Biochemist: What surface does the antibody cover on this target, the phage-derived Gp49-like protein (DUF891) from Blautia? Here are the sequences, numbered sequentially along each chain.

Target, possibly a single domain: MKVHSYFSETGRDLIMEYIDSLTEDERIDALSVLECIEKDEFEEIFFKRWEKKIYEVYFRKHNRIFYVTVDKENIYLLHACRKQKNQTEKRIKIL

Starting Fv: VH: EVQLVQSGAEVKKPGASVKVSCKASGYTSTLKYAYWVRQAPGQGLEWIGEIFTGDDPPNFNEKFKSRATLTVDTSTSTAYLELSSLRSEDTAVYYCARYSAGTYWGQGTLVTVSS VL: DIQMTQSPSSLSASVGDRVTITCKASQNIYYNLAWFQQKPGKAPKGLIYSADTLDSGVPSRFSGSGSGTDFTLTISSLQPEDFATYYCQQQYDDPWTFGQGTKVEIK

This is the structural model for those sequences.
């Protein structure tokens, strides 16, 4: 699986900025999840499905990475955040 | 291939505690998430609670929250369910399960609570 | 808690029949539904996850459909090994509740 990050208009990797803001233990877990996705090791990760192509992966129960599948070989990361009740549905609608 | 192997059957008296283990094995498998289900004889399935690895606290079905403890030993890839203050209605087969891309189930652990 | 209601509670069918089991959730669970098969004295076995995706090693005669609150498990041509009890489970919000089960029996 090829994993494509989400970049700002100025070229900043917004997904990695979020990950870099985490504690060392949380960051290791986040990078491990992304590595599992890259290696097609989905049995190693916990996820939910919001739409036909929109998924959410978890690390540390409270941290989320949303992504979209474009095809069988490509995933585009959309957003990363902490879980906030009632915010997930609003974020899916914006996406 | 991920396998979940549970500890053997237990016979307990009312008021006692039981601790059931669930060991994960398989290629590159680190047990990051597990949940527990029970099934009383002739009955349906009842979700007990879940645990993620790390500092996050487990979540419980409210019915069990006061009596259940969930832990994970990451060095051995083993999850544990401890249920205290056992009653006869706690007689059931206890299963561990892992959700990821599909669901993997342990073979079950029969816990019998009788005088 | 999200309540899951299966229909029917039991059914009788012959080998080769098309079998359809439904599951209704008391609230929107999006695609977060799993189907399990259980034979007497055995642990449940995963069949379908994310409403419509087959678990590894599950025969293609099993299929899942639906989203939101209404979900369906279909067995396109029933085989002798398919006589079992089937459960749906919502995997959206704690506690991850199950339907009451559907027993598929030989006619």
């Amino acid at each position: 699986m090829k994993v494509h990050s989400y970049f700002s208009e100025t070229g900043r990797d917004l997904i990695m900025e979020y990950i870099d803001s985490l504690t060392e233990d949380e960051r290791i877990d986040a990078l491990s999840v992304l590595e599992c996705i890259e290696k097609d090791e989905f049995e190693e990760i916990f996820f939910k499905r919001w739409e036909k192509k929109i998924y959410e992966v978890y690390f540390r129960k409270h941290n989320r990475i949303f992504y979209v599948t474009v095809d069988k070989e490509n995933i585009y990361l959309l957003h990363a955040c902490r879980k906030q009740k009632n915010q997930t549905e609003k974020r899916i609608k914006i996406l | 291939e991920v396998q979940l192997v549970q500890s053997g059957a237990e016979v307990k008296k009312p008021g006692a505690s039981v601790k059931v283990s669930c060991k994960a094995s398989g290629y590159t498998s680190t047990l990051k998430y597990a949940y527990w289900v029970r099934q009383a004889p002739g009955q349906g399935l009842e979700w007990i609670g879940e645990i993620f690895t790390g500092d996050d606290p487990p979540n419980f079905n409210e019915k069990f929250k006061s009596r259940a403890t969930l832990t994970v030993d990451t060095s051995t890839s083993t999850a544990y369910l401890e249920l205290s203050s056992l009653r006869s209605e706690d007689t059931a087969v206890y299963y561990c399960a892992r959700y990821s891309a599909g669901t993997y189930w342990g073979q079950g652990t029969l816990v019998t609570v009788s005088s | 808690d999200i309540q899951m209601t299966q229909s029917p509670s039991s059914l009788s069918a012959s080998v080769g029949d098309r079998v359809t089991i439904t599951c209704k959730a008391s609230q929107n669970i999006y695609y977060n539904l799993a189907w399990f098969q259980q034979k007497p004295g055995k642990a449940p076995k995963g069949l379908i996850y994310s409403a419509d995706t087959l678990d590894s090693g599950v025969p293609s005669r099993f299929s899942g459909s639906g989203s939101g609150t209404d979900f369906t498990l279909t067995i396109s041509s029933l085989q002798p090994e398919d006589f079992a009890t089937y459960y749906c489970q919502q995997q959206y919000d704690d506690p991850w509740t199950f339907g009451q089960g559907t027993k598929v029996e030989i006619k």

Structural biologist: It covers a strand carrying target F46, F47, K48, R49 and W50, flanked by acidic E43, E44 and E89 and basic R60 and K61. All structures and binding effects here are predictions from computer-built interfaces, not measurements. The starting design is our initial reference.

Biochemist: What do VH D55L and R98N do?

Structural biologist: The design ranks far worse. VH D55 paired with target R60, and VH R98 with target E44. Losing those charges may matter, but the mutant has no reliable pose to inspect.

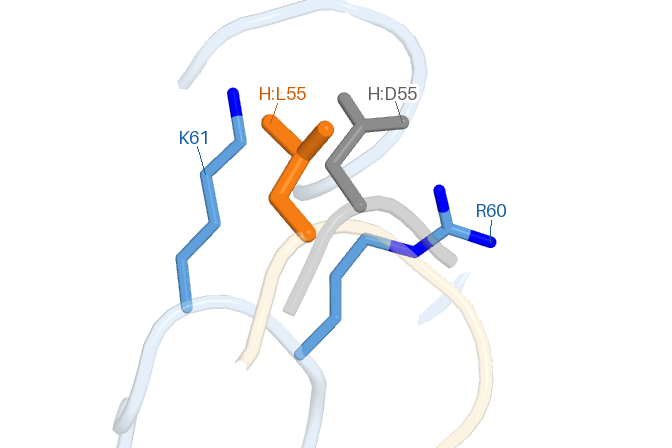
VH D55L near target R60 and K61, with the old side chain gray, the new orange and target residues blue. Here and below, any dashes link polar atoms that lie close in one sampled model; a bond that most other predictions lack is treated as absent in the text.

Biochemist: And VL Y31E with S50Q?

Structural biologist: Predicted binding is much weaker, and the placement uncertain. VL Y31 lay against target R49, W50 and E51, and the VL S50 backbone bonded to R49. Glutamate probably substitutes poorly for a broad ring beside acidic E51.

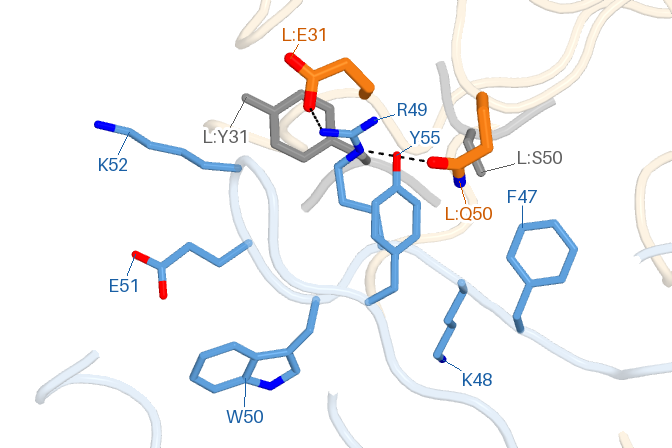
VL Y31E and S50Q around target R49, W50 and E51.

Biochemist: What about VH D55N and VL Y92F?

Structural biologist: This ranks better and becomes the reference. VL F92 still rests on target W50 and bonds through its backbone to K48, so the hydroxyl seems dispensable. VH N55 gives up the salt bridge to target R60. These contacts don't explain the gain.

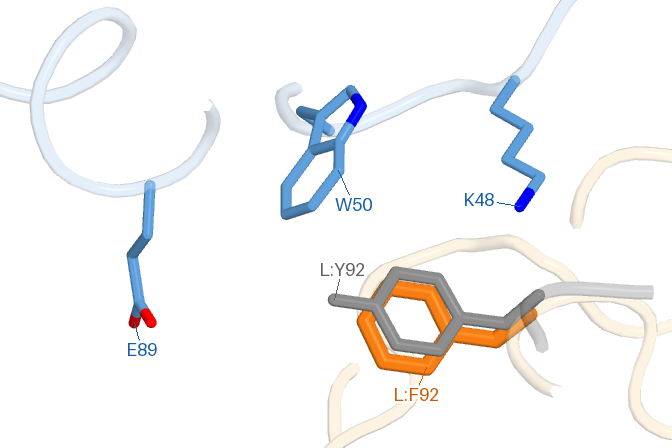
VL Y92F beside target K48 and W50.

Biochemist: Next, VH T53V and N55D with VL T53D and W96F?

Structural biologist: The ranking is essentially unchanged, so the reference stays. VH D55 and VL D53 form salt bridges to target K61 and R49, respectively. However, VL F96 and VH Y99 lose target F46, and Y99 its bond to the F47 backbone. Gains and losses may cancel.

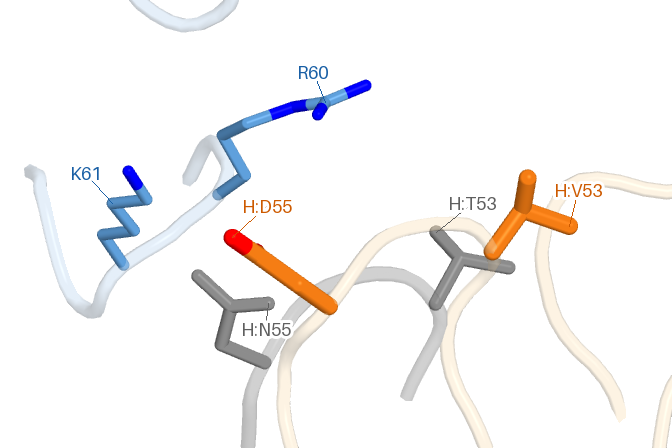
VH N55D and T53V near target R60 and K61.

Biochemist: VH Y33V and D56Y, plus VL N32M and Y49Q?

Structural biologist: The modelled interface deteriorates sharply. The original rings, VH Y33 and VL Y49, met target F46 and F47, while VH D56 and VL N32 bonded to the target backbone. Without a trustworthy new pose, I can't apportion blame.

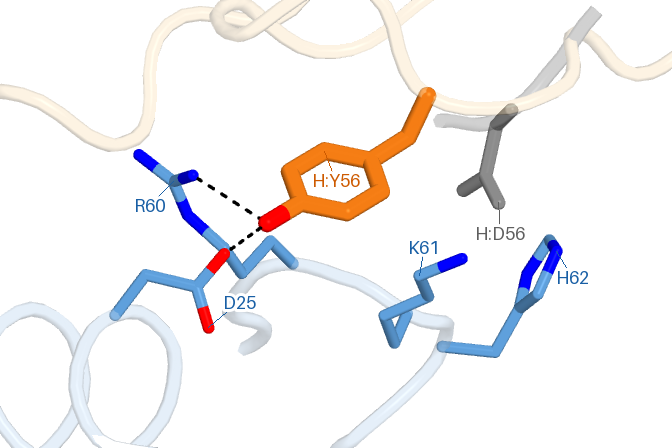
VH D56Y near target R60, K61 and H62.

Biochemist: How do VH Y33N and VL Y30K fare?

Structural biologist: Far worse in the ranking, again with no dependable pose. Both remove rings: VH Y33 from target F46, and VL Y30 from target W50, where it also hydrogen-bonded to E89. Lysine could complement that glutamate but offers no flat face.

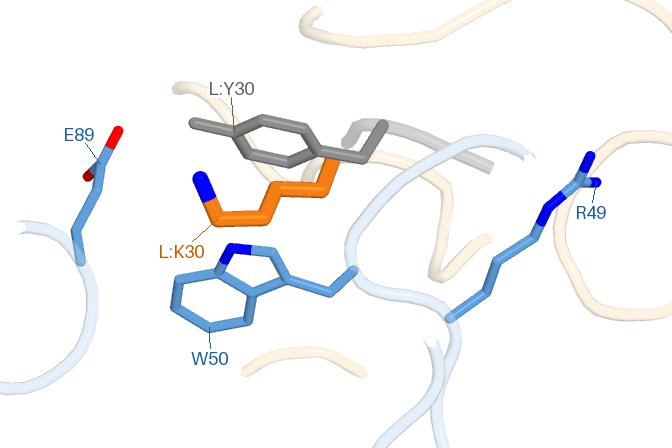
VL Y30K beside target W50 and E89.

Biochemist: Suppose VH Y33N comes with VH S100N, VH Y104T and VL T53V?

Structural biologist: Predicted binding is weaker. VH N33 leaves target F46, and VH N100 touches target E43 without serine's bond to its backbone. VH T104 loses a marginal contact; VL V53 changes little. A pose survives, suggesting Y33N alone doesn't account for the previous step.

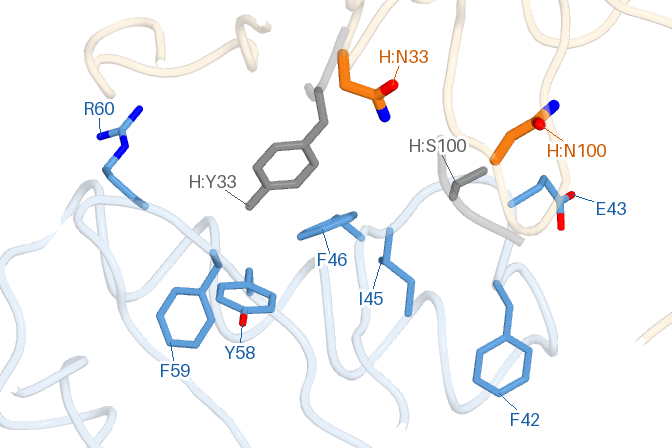
VH S100N and Y33N near target E43 and F46.

Biochemist: What follows from VH F52M, T53V and S100G with VL D94S?

Structural biologist: The modelled interface improves, and all four mutations enter the reference. VH M52 keeps target F46 but releases K61. VH G100 gives up the bond to target E43, while neighbouring A101 now packs there, perhaps because glycine makes room. VH N55 bonds to the target backbone at K61 and H62 as D56 lets go. VH V53 and VL S94 contribute little direct contact.

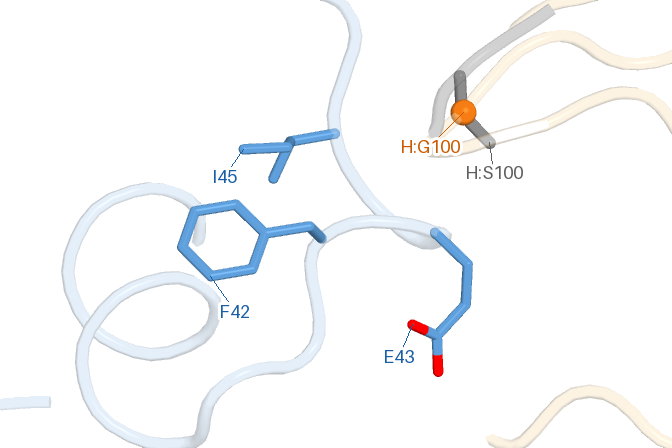
VH S100G beside target F42, E43 and I45.

Biochemist: Then VH Y99F and VL Y30W?

Structural biologist: That pair ranks far worse. Without its hydroxyl, VH F99 cannot bond to the target F47 backbone, and its ring disengages too. VL W30 still covers target W50 but loses the E89 hydrogen bond. These tyrosines probably serve as polar anchors as well as packing surfaces.

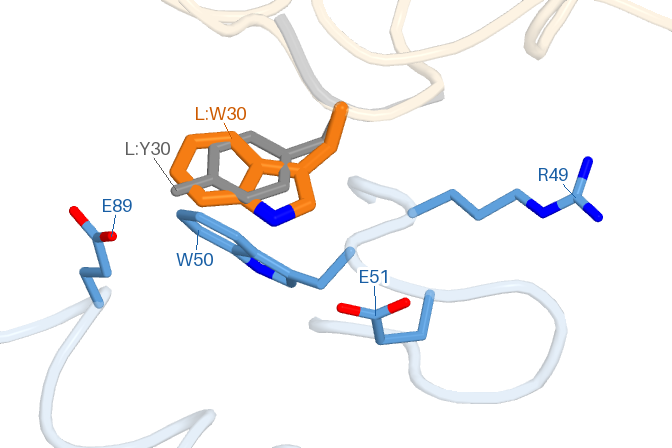
VL Y30W beside target W50 and E89.

Biochemist: And VL D52Y with F92M?

Structural biologist: Predicted binding becomes much weaker. VL Y52 only grazes target R49, where aspartate made a salt bridge. VL M92 retains the contacts with target K48 and W50. The lost charge pair is the visible suspect, though methionine may also fit less well.

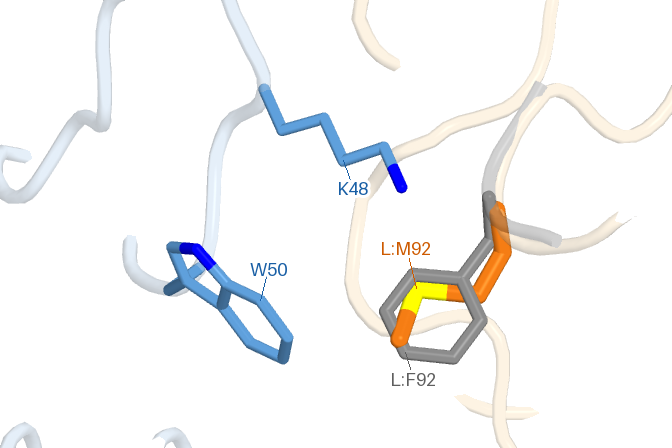
VL F92M beside target K48 and W50.

Biochemist: What happens with VH G100A and VL Y30M?

Structural biologist: The modelled interface deteriorates. VH A100 gains packing against target E43. VL M30 reaches target W50 but not E89, and VL Y31 slips off W50. A greasy side chain seems to do only part of tyrosine's job.

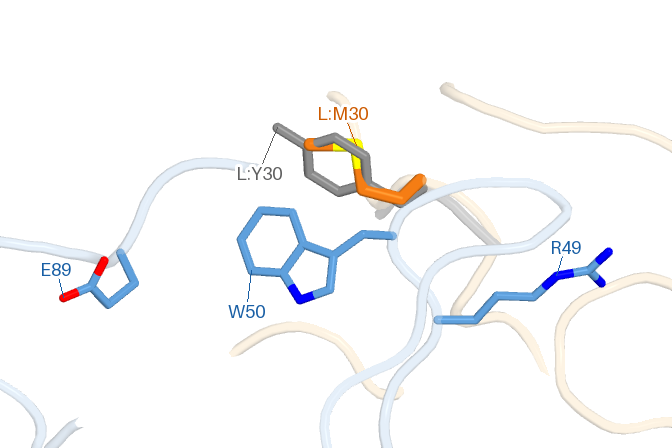
VL Y30M near target W50 and E89.

Biochemist: VH R98Y together with VL Q91Y?

Structural biologist: The ranking holds about level, and the reference is retained. VH Y98 trades the target E44 salt bridge for packing and bonding to the backbone there, while VL Y91 merely brushes target F47 and K48. VH M52 gains packing, but Y99 loses its hydrogen bond. Arginine appears replaceable.

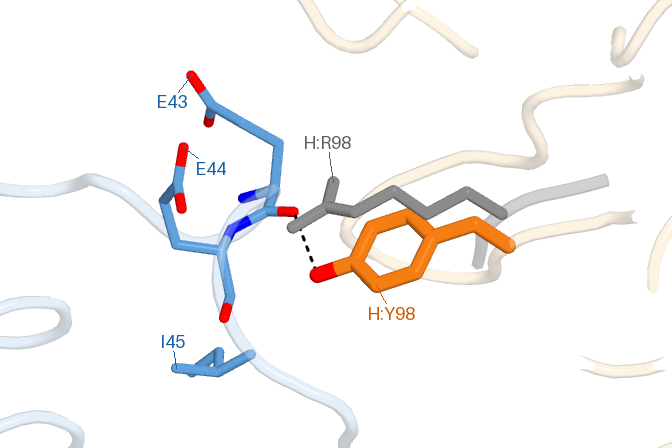
VH R98Y beside target E43 and E44.

Biochemist: How about VH Y33M, G54Y and R98D with VL F92Y?

Structural biologist: This ranks worse. VH D98 loses target E43 and E44, plausibly through charge repulsion. VH Y54 leans on target R60 but forfeits glycine's backbone bond to K61. VH M33 and VL Y92 preserve their predecessors' contacts.

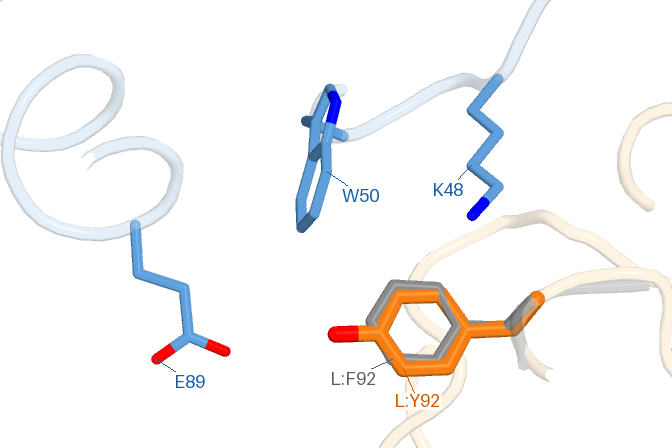
VL F92Y near target K48, W50 and E89.

Biochemist: And VH N55F with G100S?

Structural biologist: Weaker binding is predicted. VH F55 packs against target F59 and R60 but cannot reproduce asparagine's bonds to the K61 and H62 backbone. VH S100 regains its bond to target E43, while A101 loses its packing there. The added ring apparently doesn't compensate.

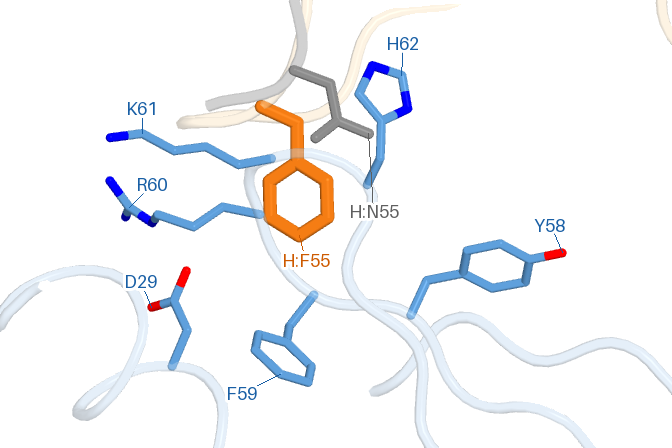
VH N55F near target F59, R60, K61 and H62.

Biochemist: What of VH G54T and N55D with VL Y30A and Y31G?

Structural biologist: The design ranks worse. VL A30 loses target E89, and VL G31 abandons a broad contact from target R49 to K52. VH D55 forms a salt bridge to target R60, but the backbone bonds from VH 54 and 55 disappear. Removing both rings is a likely cost.

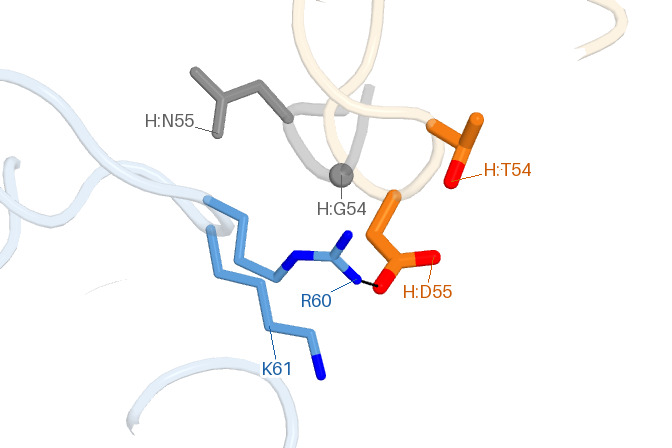
VH N55D and G54T near target R60 and K61, with the old binder laid onto the new pose.

Biochemist: And VH Y33P with N55D?

Structural biologist: Predicted binding is stronger, making this the reference. VH P33 still meets target F46, and VH D55 holds the K61 backbone and touches H62. VH L31 now reaches target D29 and S32, and VH Y27 reaches E44, although VH R98 releases E43 and E44 and VH M52 leaves F46. Proline may reshape its loop, but its effect isn't isolated.

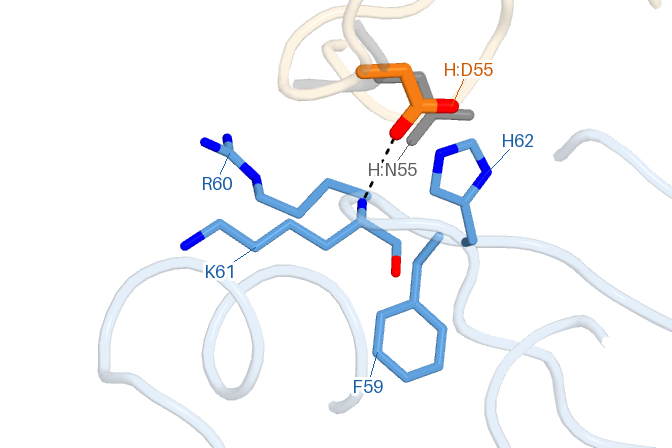
VH N55D near target K61 and H62.

Biochemist: What do VH M52F and G100S give?

Structural biologist: The modelled interface deteriorates. VH F52 swaps target F59 for F46, R60 and K61, and VH S100 bonds to the target I45 backbone. Neighbouring residues gain contacts with target K61, while VH D55 loses its bond there. The contacts alone don't explain the decline.

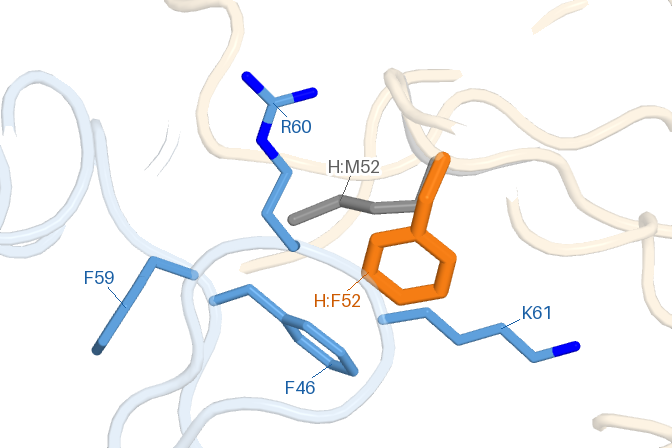
VH M52F among target F46, F59, R60 and K61.

Biochemist: Which design comes out best overall?

Structural biologist: The reference from the VH Y33P and N55D step. It ranks far better than the start and has a confidently predicted interface. It carries VH Y33P, F52M, T53V and S100G with VL Y92F and D94S; VH 55 is aspartate again.

Final Fv: VH: EVQLVQSGAEVKKPGASVKVSCKASGYTSTLKPAYWVRQAPGQGLEWIGEIMVGDDPPNFNEKFKSRATLTVDTSTSTAYLELSSLRSEDTAVYYCARYGAGTYWGQGTLVTVSS VL: DIQMTQSPSSLSASVGDRVTITCKASQNIYYNLAWFQQKPGKAPKGLIYSADTLDSGVPSRFSGSGSGTDFTLTISSLQPEDFATYYCQQQFDSPWTFGQGTKVEIK

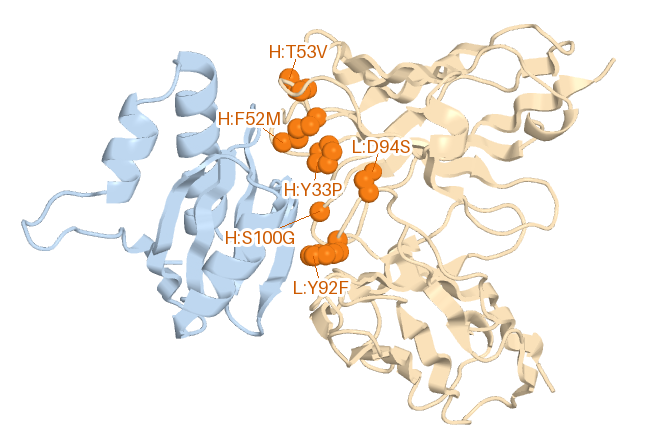
The final complex, target pale blue and binder pale orange, with side chains that differ from the start as orange spheres.

Biochemist: So what does this target want from a binder?

Structural biologist: The predictions favor covering its exposed aromatics while hydrogen-bonding to their strand. VH P33, VH Y99 and VL W96 meet target F46, VL Y49 meets F47, and VL Y30, Y31 and F92 surround W50. Polar anchors come from VH Y99 to the target F47 backbone, VL Y30 to E89, and VL N32 and acidic D52 to R49.

At the edges, they favor glycine at VH 54 and 100, methionine at VH 52, and aspartate or asparagine at VH 55, facing the target's K61 loop. Because mutations came in groups, individual preferences remain inferences. The changes to avoid appear to be replacing the VL 30, VL 31 or VH 99 tyrosines, removing the VL 52 charge, and placing an acid at VH 98 beside target E43 and E44.